Variants of a minibinder against a bacterial SpoU-type methyltransferase

The target is a bacterial tRNA/rRNA methyltransferase SpoU type domain-containing protein.

Target sequence: MQPRKIIILENIRSAYNVGNCIRTADALGWEVRLTGYSPSPVENPKVKKTSLGAEEQVQLKQFNYSTDAIQEAKRLGISVIAAEIAPEAVSLTNYKREGKQSLAIIFGNEVEGVLPQTLKAVDEVVFIPMQGVKESLNIGQSSAIIMRELR

Starting binder: GWKRVDVKVIVYRDDEHINIIVRVKYQRGDGPEFLFIHAALEKIGDNFHIVIYAYTEDDNTPPILLGESTVPASKVDDKVKEIIKDILKNV

This is the structural model for those sequences.
């Protein structure tokens, strides 16, 4: 069985960012989950301006709460992690993909990040180590790096 | 002008954090526009510290601080209801 790769977008404010994530997920073989108020292509047609048809190809599901998406993934034996800069986070460089097991990774709001309640529910938190003066990347960029690294 | 067509209220909470997020959908011209109001409540000692801000879907604009306050933890459930009511009244 092919391992499943799932990106979960929690409370994303920008339809542009959602569409970019969907396009990258399609290109790299990831499924997409939208949680909270993250805009779907139906709710906000601006998503399609950056997904460019990929929204019709990816496996896309919506949940009102991230905890529901996490619960579903855990019932299926899928490890759930979050991308966030936090004291408990491990560097992406050091994160071990245990035999290419199925994985879901959560990205959060562009301003607030992943909600504390969501972070408490995941198995592990990872961050992208930065060498420059900036501490973070746009979610479209960071999600692409992580989806490529954890492919 | 703008006509409000949908409101979505999401509340995330545990013993130490409450996050109230309200998404308001407006119909404008050729497509929808969205306003977000986020009340973040954090328990500090026997109180909850509350920060409320607004933002749009344009991630190039910073959030706008609407207010900041503190309430006793014993009053937080009533305060959450008040925050939601006030947001819904003003959007």
């Amino acid at each position: 069985m092919q391992p499943r790769k799932i990106i979960i977008l929690e409370n994303i404010r920008s339809a542009y960012n959602v569409g970019n994530c969907i396009r990258t997920a399609d290109a790299l073989g990831w499924e997409v989950r939208l949680t909270g108020y993250s805009p779907s292509p139906v709710e906000n047609p601006k998503v399609k301006k950056t997904s460019l048809g990929a929204e019709e190809q990816v496996q896309l599901k919506q949940f009102n709460y991230s905890t529901d998406a996490i619960q579903e993934a855990k019932r299926l034996g899928i490890s759930v992690i979050a991308a966030e800069i936090a004291p408990e986070a491990v560097s992406l460089t050091n994160y071990k993909r245990e035999g290419k097991q199925s994985l879901a990774i959560i990205f959060g709001n562009e301003v607030e990040g992943v909600l504390p309640q969501t972070l408490k529910a995941v198995d592990e938190v990872v961050f992208i180590p930065m060498q420059g003066v900036k501490e973070s990347l746009n979610i479209g960029q960071s999600s692409a790096i992580i989806m490529r690294e954890l492919r | 002008g703008w006509k409000r067509v949908d409101v979505k209220v999401i509340v995330y909470r545990d013993d130490e954090h409450i996050n109230i997020i309200v998404r308001v959908k407006y119909q404008r011209g050729d497509g929808p526009e969205f306003l977000f109001i986020h009340a973040a409540l954090e328990k500090i000692g026997d109180n909850f510290h509350i920060v409320i801000y607004a933002y749009t879907e344009d991630d190039n604009t910073p959030p706008i601080l609407l207010g900041e306050s503190t309430v006793p933890a014993s009053k937080v459930d009533d305060k959450v209801k008040e925050i939601i009511k006030d947001i819904l009244k003003n959007v």

All structures and binding outcomes here come from a computer model's assessment of the interface, and none has been measured.

1. The first mutant makes the change E57G in the starting binder, which serves as the template until a mutant outscores it. Loop residue E57 hydrogen-bonds to target N44 and forms a salt bridge with target K46. Predicted binding is about the same, so the template stays. Glycine only grazes target R13 and S14, which suggests that the lost polar contacts are worth little on balance.

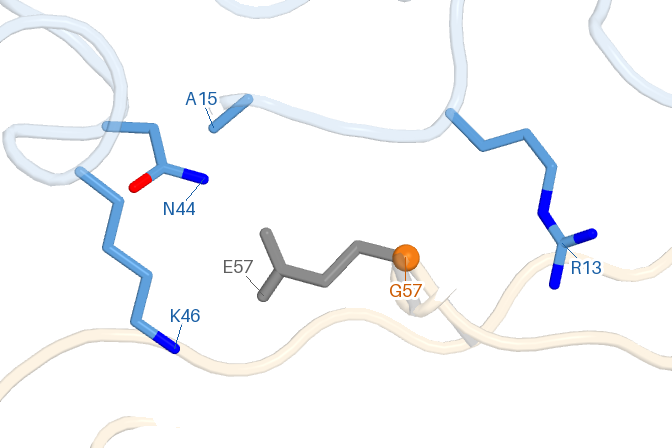
E57G near target R13, N44 and K46, with the old side chain gray, the new residue orange and target residues blue. Each close-up shows one of several predicted models, with close polar atoms joined by dashes; some don't hold up in repeat predictions, and the text doesn't count them.

2. D14L replaces a first-strand aspartate that rests against target Q117 and pairs with target K120. The mutant is predicted to bind worse and is dropped. Leucine still meets Q117 but cannot form the salt bridge, so the charge probably matters.

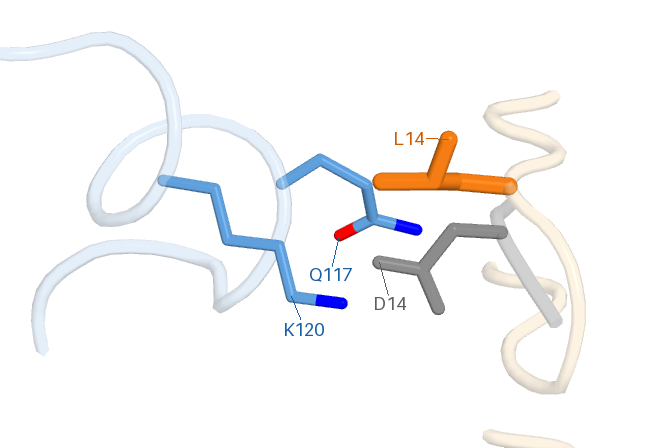
D14L beside target Q117 and K120.

3. F34H changes a third-strand phenylalanine lying against target N44. It scores below the template. The model cannot place this mutant reliably, so any preference for the less polar ring is only a guess.

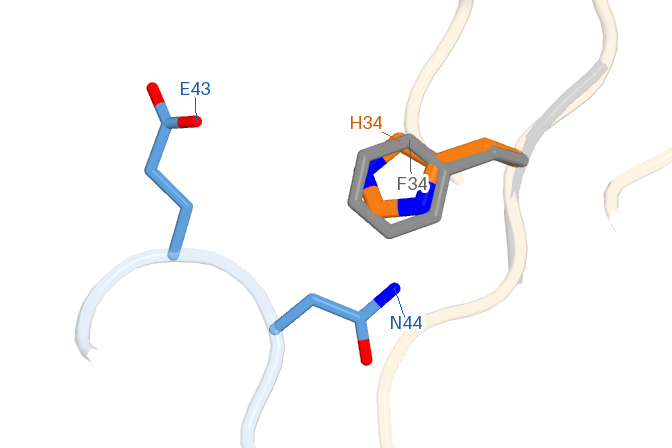
F34H with target E43 and N44.

4. I21P alters a second-strand residue that contacts target Y37. Predicted binding is much stronger, and this becomes the template. Proline touches target N11 as well as Y37. Elsewhere, binder R23 and K25 gain hydrogen bonds to the backbones of target Y37 and E43, respectively, and binder Y55 reaches target V111. Proline usually disrupts strands, but here its compact ring may let the sheet settle more closely on the target.

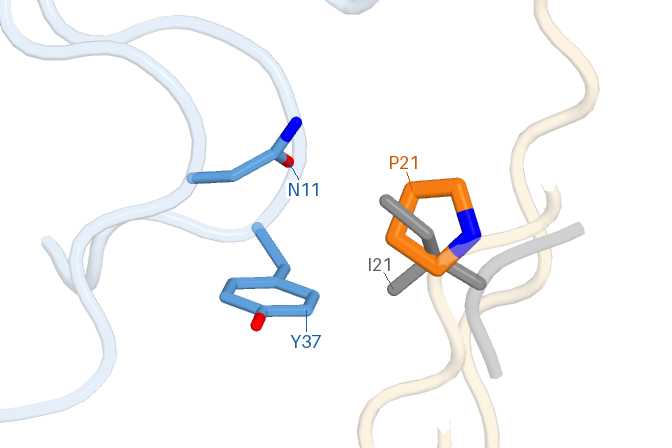
I21P next to target N11 and Y37.

5. R23Q removes a second-strand arginine that lies against target Y37, hydrogen-bonds to its backbone and forms a salt bridge with target E43. The change is computed to be unfavorable. Glutamine keeps both Y37 interactions, pointing to the missing charge pair as the likely cost, although binder K8 and I10 also lose contacts.

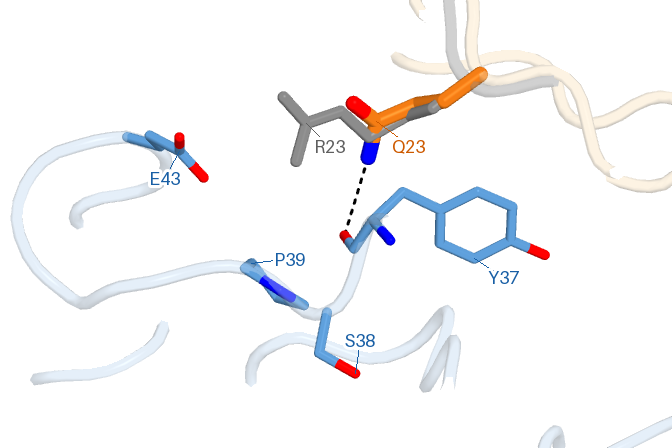
R23Q among target Y37, S38, P39 and E43.

6. F34Y adds a hydroxyl to the binder ring that meets target N44. This mutant is predicted to bind worse. Tyrosine keeps that contact, while the loop around binder D58 and D59 trades some interactions for a salt bridge with target R13. Together with F34H, this suggests that a polar group on the ring is unwelcome.

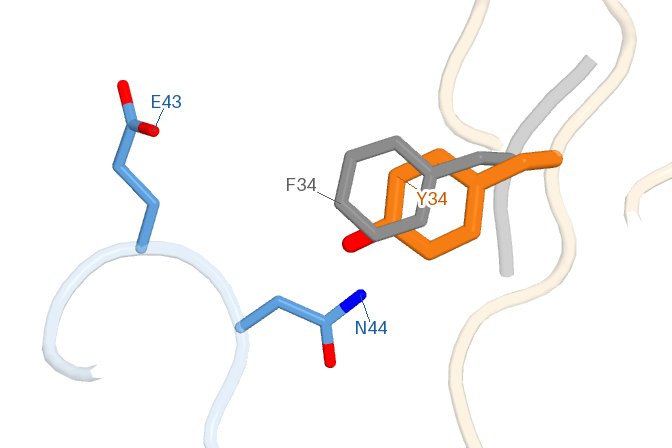
F34Y alongside target E43 and N44.

7. V11Y enlarges a first-strand valine that only brushes target Y65. It scores far below the template, and no dependable bound arrangement emerges. The contacts do not explain this, though the bulky ring might disturb the binder's own fold.

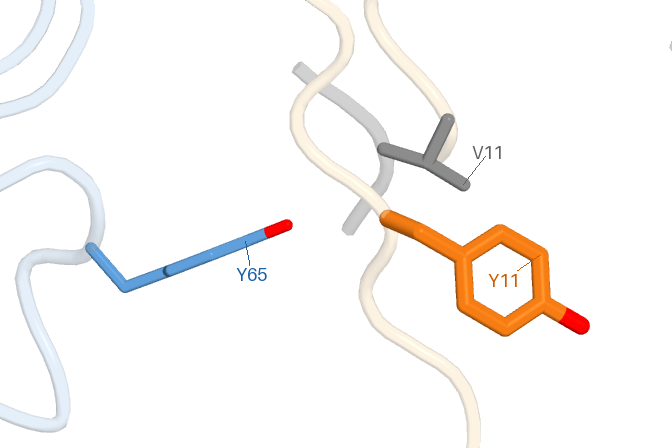
V11Y overlaid on the template's pose, near target Y65.

8. E57H replaces the loop glutamate that bonds to target N44 and K46. Predicted binding is weaker. Histidine merely skims target R13 and S14, and hydrogen bonds from binder N19 to target Q117 and from binder D58 to target R13 disappear. Since glycine is tolerated here, the cost probably lies in accommodating the ring.

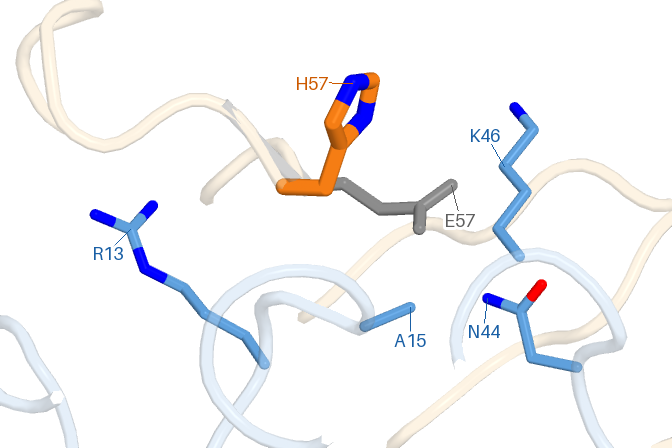
E57H near target R13, N44 and K46.

9. N19I changes a second-strand asparagine that touches target L115 and hydrogen-bonds to target Q117. The mutant scores level with the template and is not kept. Isoleucine covers target L115 and P116, but the Q117 bond goes, as do hydrogen bonds from binder Y12. Added nonpolar contact may offset the polar losses.

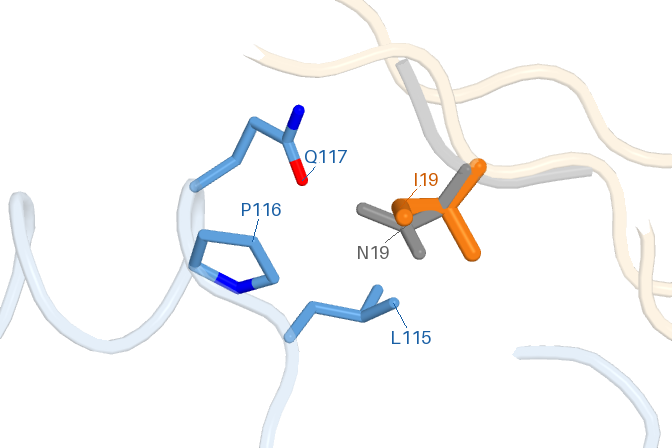
N19I with target L115, P116 and Q117.

10. R13K+N19G changes binder R13, a first-strand residue with marginal contact to target Q117, and binder N19, which meets target L115 and Q117. The pair is computed to be strongly unfavorable, and its placement on the target is uncertain. Glycine may loosen the strand, or lysine may be a poor structural substitute, but this mutant cannot separate the two.

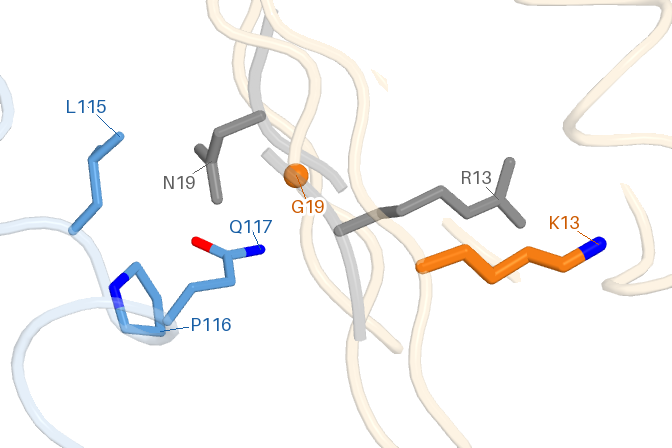
R13K+N19G overlaid on the template's pose, by target L115, P116 and Q117.

11. E16D shortens a loop glutamate that scarcely reaches target K120. Predicted binding is essentially unchanged, and the template stays. Aspartate keeps the charge and the same faint contact, as seems reasonable for a peripheral position.

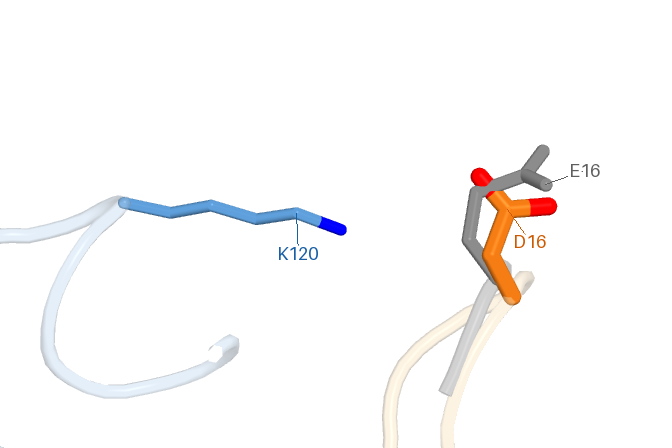
E16D near target K120.

12. H17M replaces a second-strand histidine that sits against target P116 and bonds through its backbone to target Q117. The mutant is predicted to bind worse. Methionine preserves both interactions, but binder Y12 loses its backbone bond to Q117, and binder D14 no longer touches that residue. Histidine may help position the neighboring strand.

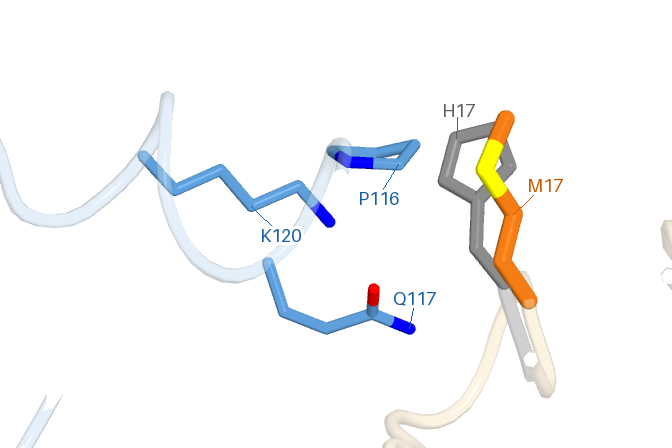
H17M beside target P116, Q117 and K120.

13. Y12V trims a first-strand tyrosine that contacts target Y65, L115 and Q117, hydrogen-bonds to target N11 and makes a backbone bond to Q117. It scores above the template and replaces it. Valine keeps all of these except the N11 bond, while binder I10 loses touch with target Y37. A small, beta-branched residue suits a strand and may fit this patch with less crowding.

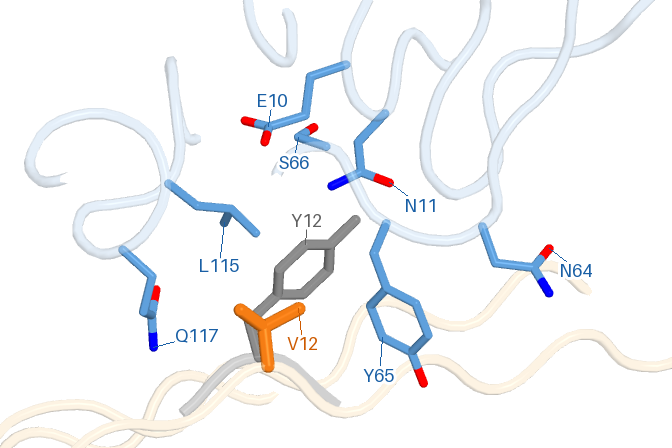
Y12V among target N11, Y65, L115 and Q117.

14. I10L+H38S changes a first-strand isoleucine resting on target G36 and Y65 and a third-strand histidine resting on target E112. Predicted binding is stronger, and both changes enter the template. Leucine adds contact with target N64, and serine hydrogen-bonds to E112. Either could account for the gain on this evidence alone.

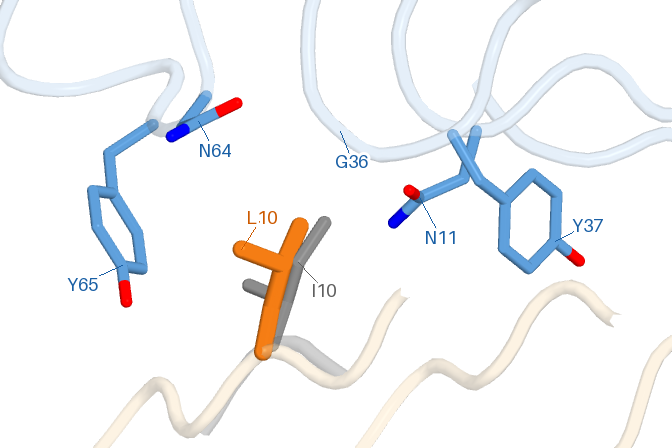
I10L with target G36, Y37, N64 and Y65.

15. R13I replaces the binder arginine that hardly touches target Q117. The mutant is predicted to bind far worse, and the model finds no trustworthy pose. So faint a contact cannot explain the drop. Arginine may support the binder's own structure, which would also fit the R13K+N19G result.

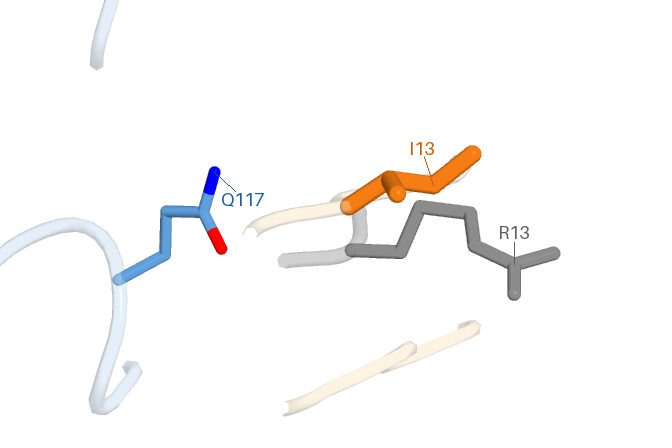
R13I overlaid on the template's pose, near target Q117.

16. R23D+F34L replaces the arginine that engages target Y37 and E43 and the phenylalanine against target N44. Predicted binding is much weaker. The binder shifts, with aspartate merely resting on Y37 and leucine almost out of reach of N44, and binder P21 and K25 lose contacts too. A negative charge near E43 and the missing ring plausibly both hurt, though their shares are unknown.

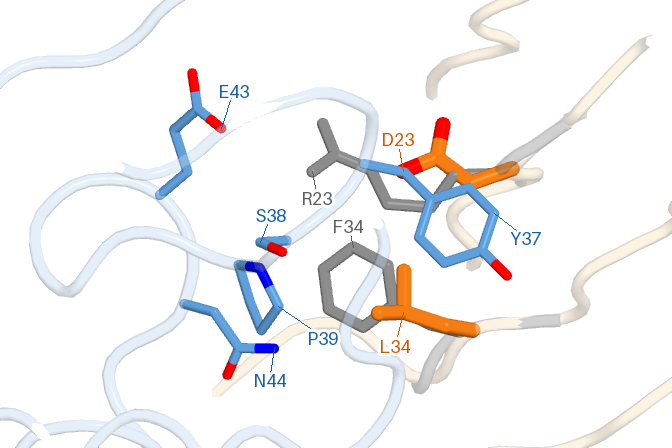
R23D+F34L around target Y37, E43 and N44.

17. S38H restores histidine in place of the serine that hydrogen-bonds to target E112. The change is computed to be about neutral, so serine stays. Histidine lies against E112, the binder loop from D58 to T61 gains contacts with target R13, and binder K25 loses its bond to target E43. Because this reversal makes little difference, I10L probably supplies most of the gain in mutant 14.

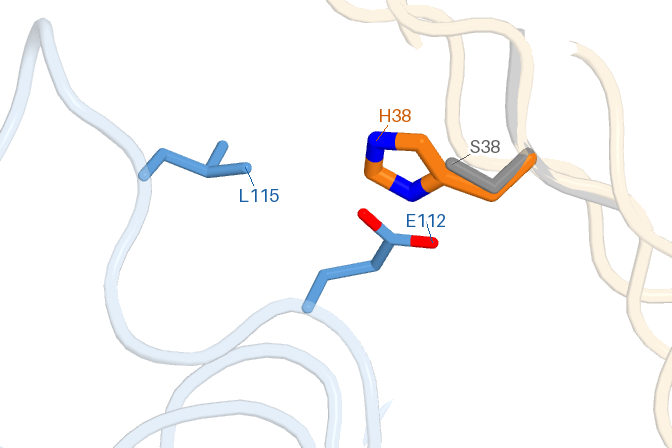
S38H beside target E112 and L115.

The best design carries I10L+Y12V+I21P+H38S. It is predicted to bind far better than the starting binder, and its interface is modelled with confidence.

Final binder: GWKRVDVKVLVVRDDEHINIPVRVKYQRGDGPEFLFISAALEKIGDNFHIVIYAYTEDDNTPPILLGESTVPASKVDDKVKEIIKDILKNV

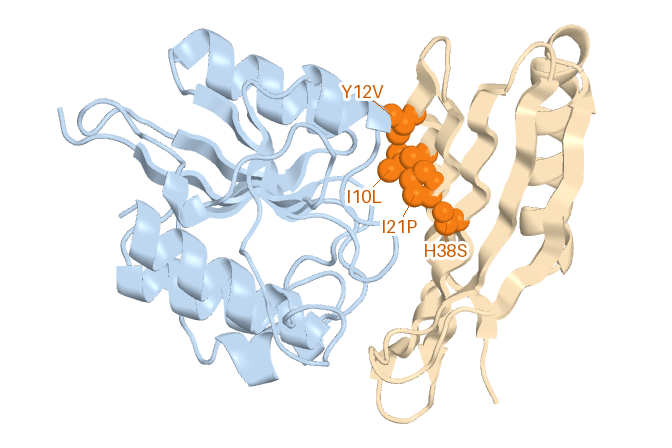
The final complex, with the target pale blue, the binder pale orange and the side chains that differ from the start as orange spheres.

The predictions favor a binder sheet with modestly sized nonpolar side chains facing the target: proline at 21 against target N11 and Y37, valine at 12 against target Y65 and L115, and probably leucine at 10 against target G36, N64 and Y65. Around these, they favor complementary charges, with binder D14 opposite target K120 and binder R23 opposite target E43. They also prefer histidine at binder position 17, by target P116, and phenylalanine at 34, by target N44.

Binder positions 16, 19 and 38 allow some variation, and 57 accepts glycine but fares worse with histidine. The predictions argue against removing the salt bridges at 14 and 23, putting polar rings at 34, introducing tyrosine at 11 or replacing binder R13. Those last two positions hardly meet the target, so a residue with little interface contact is not necessarily free to change.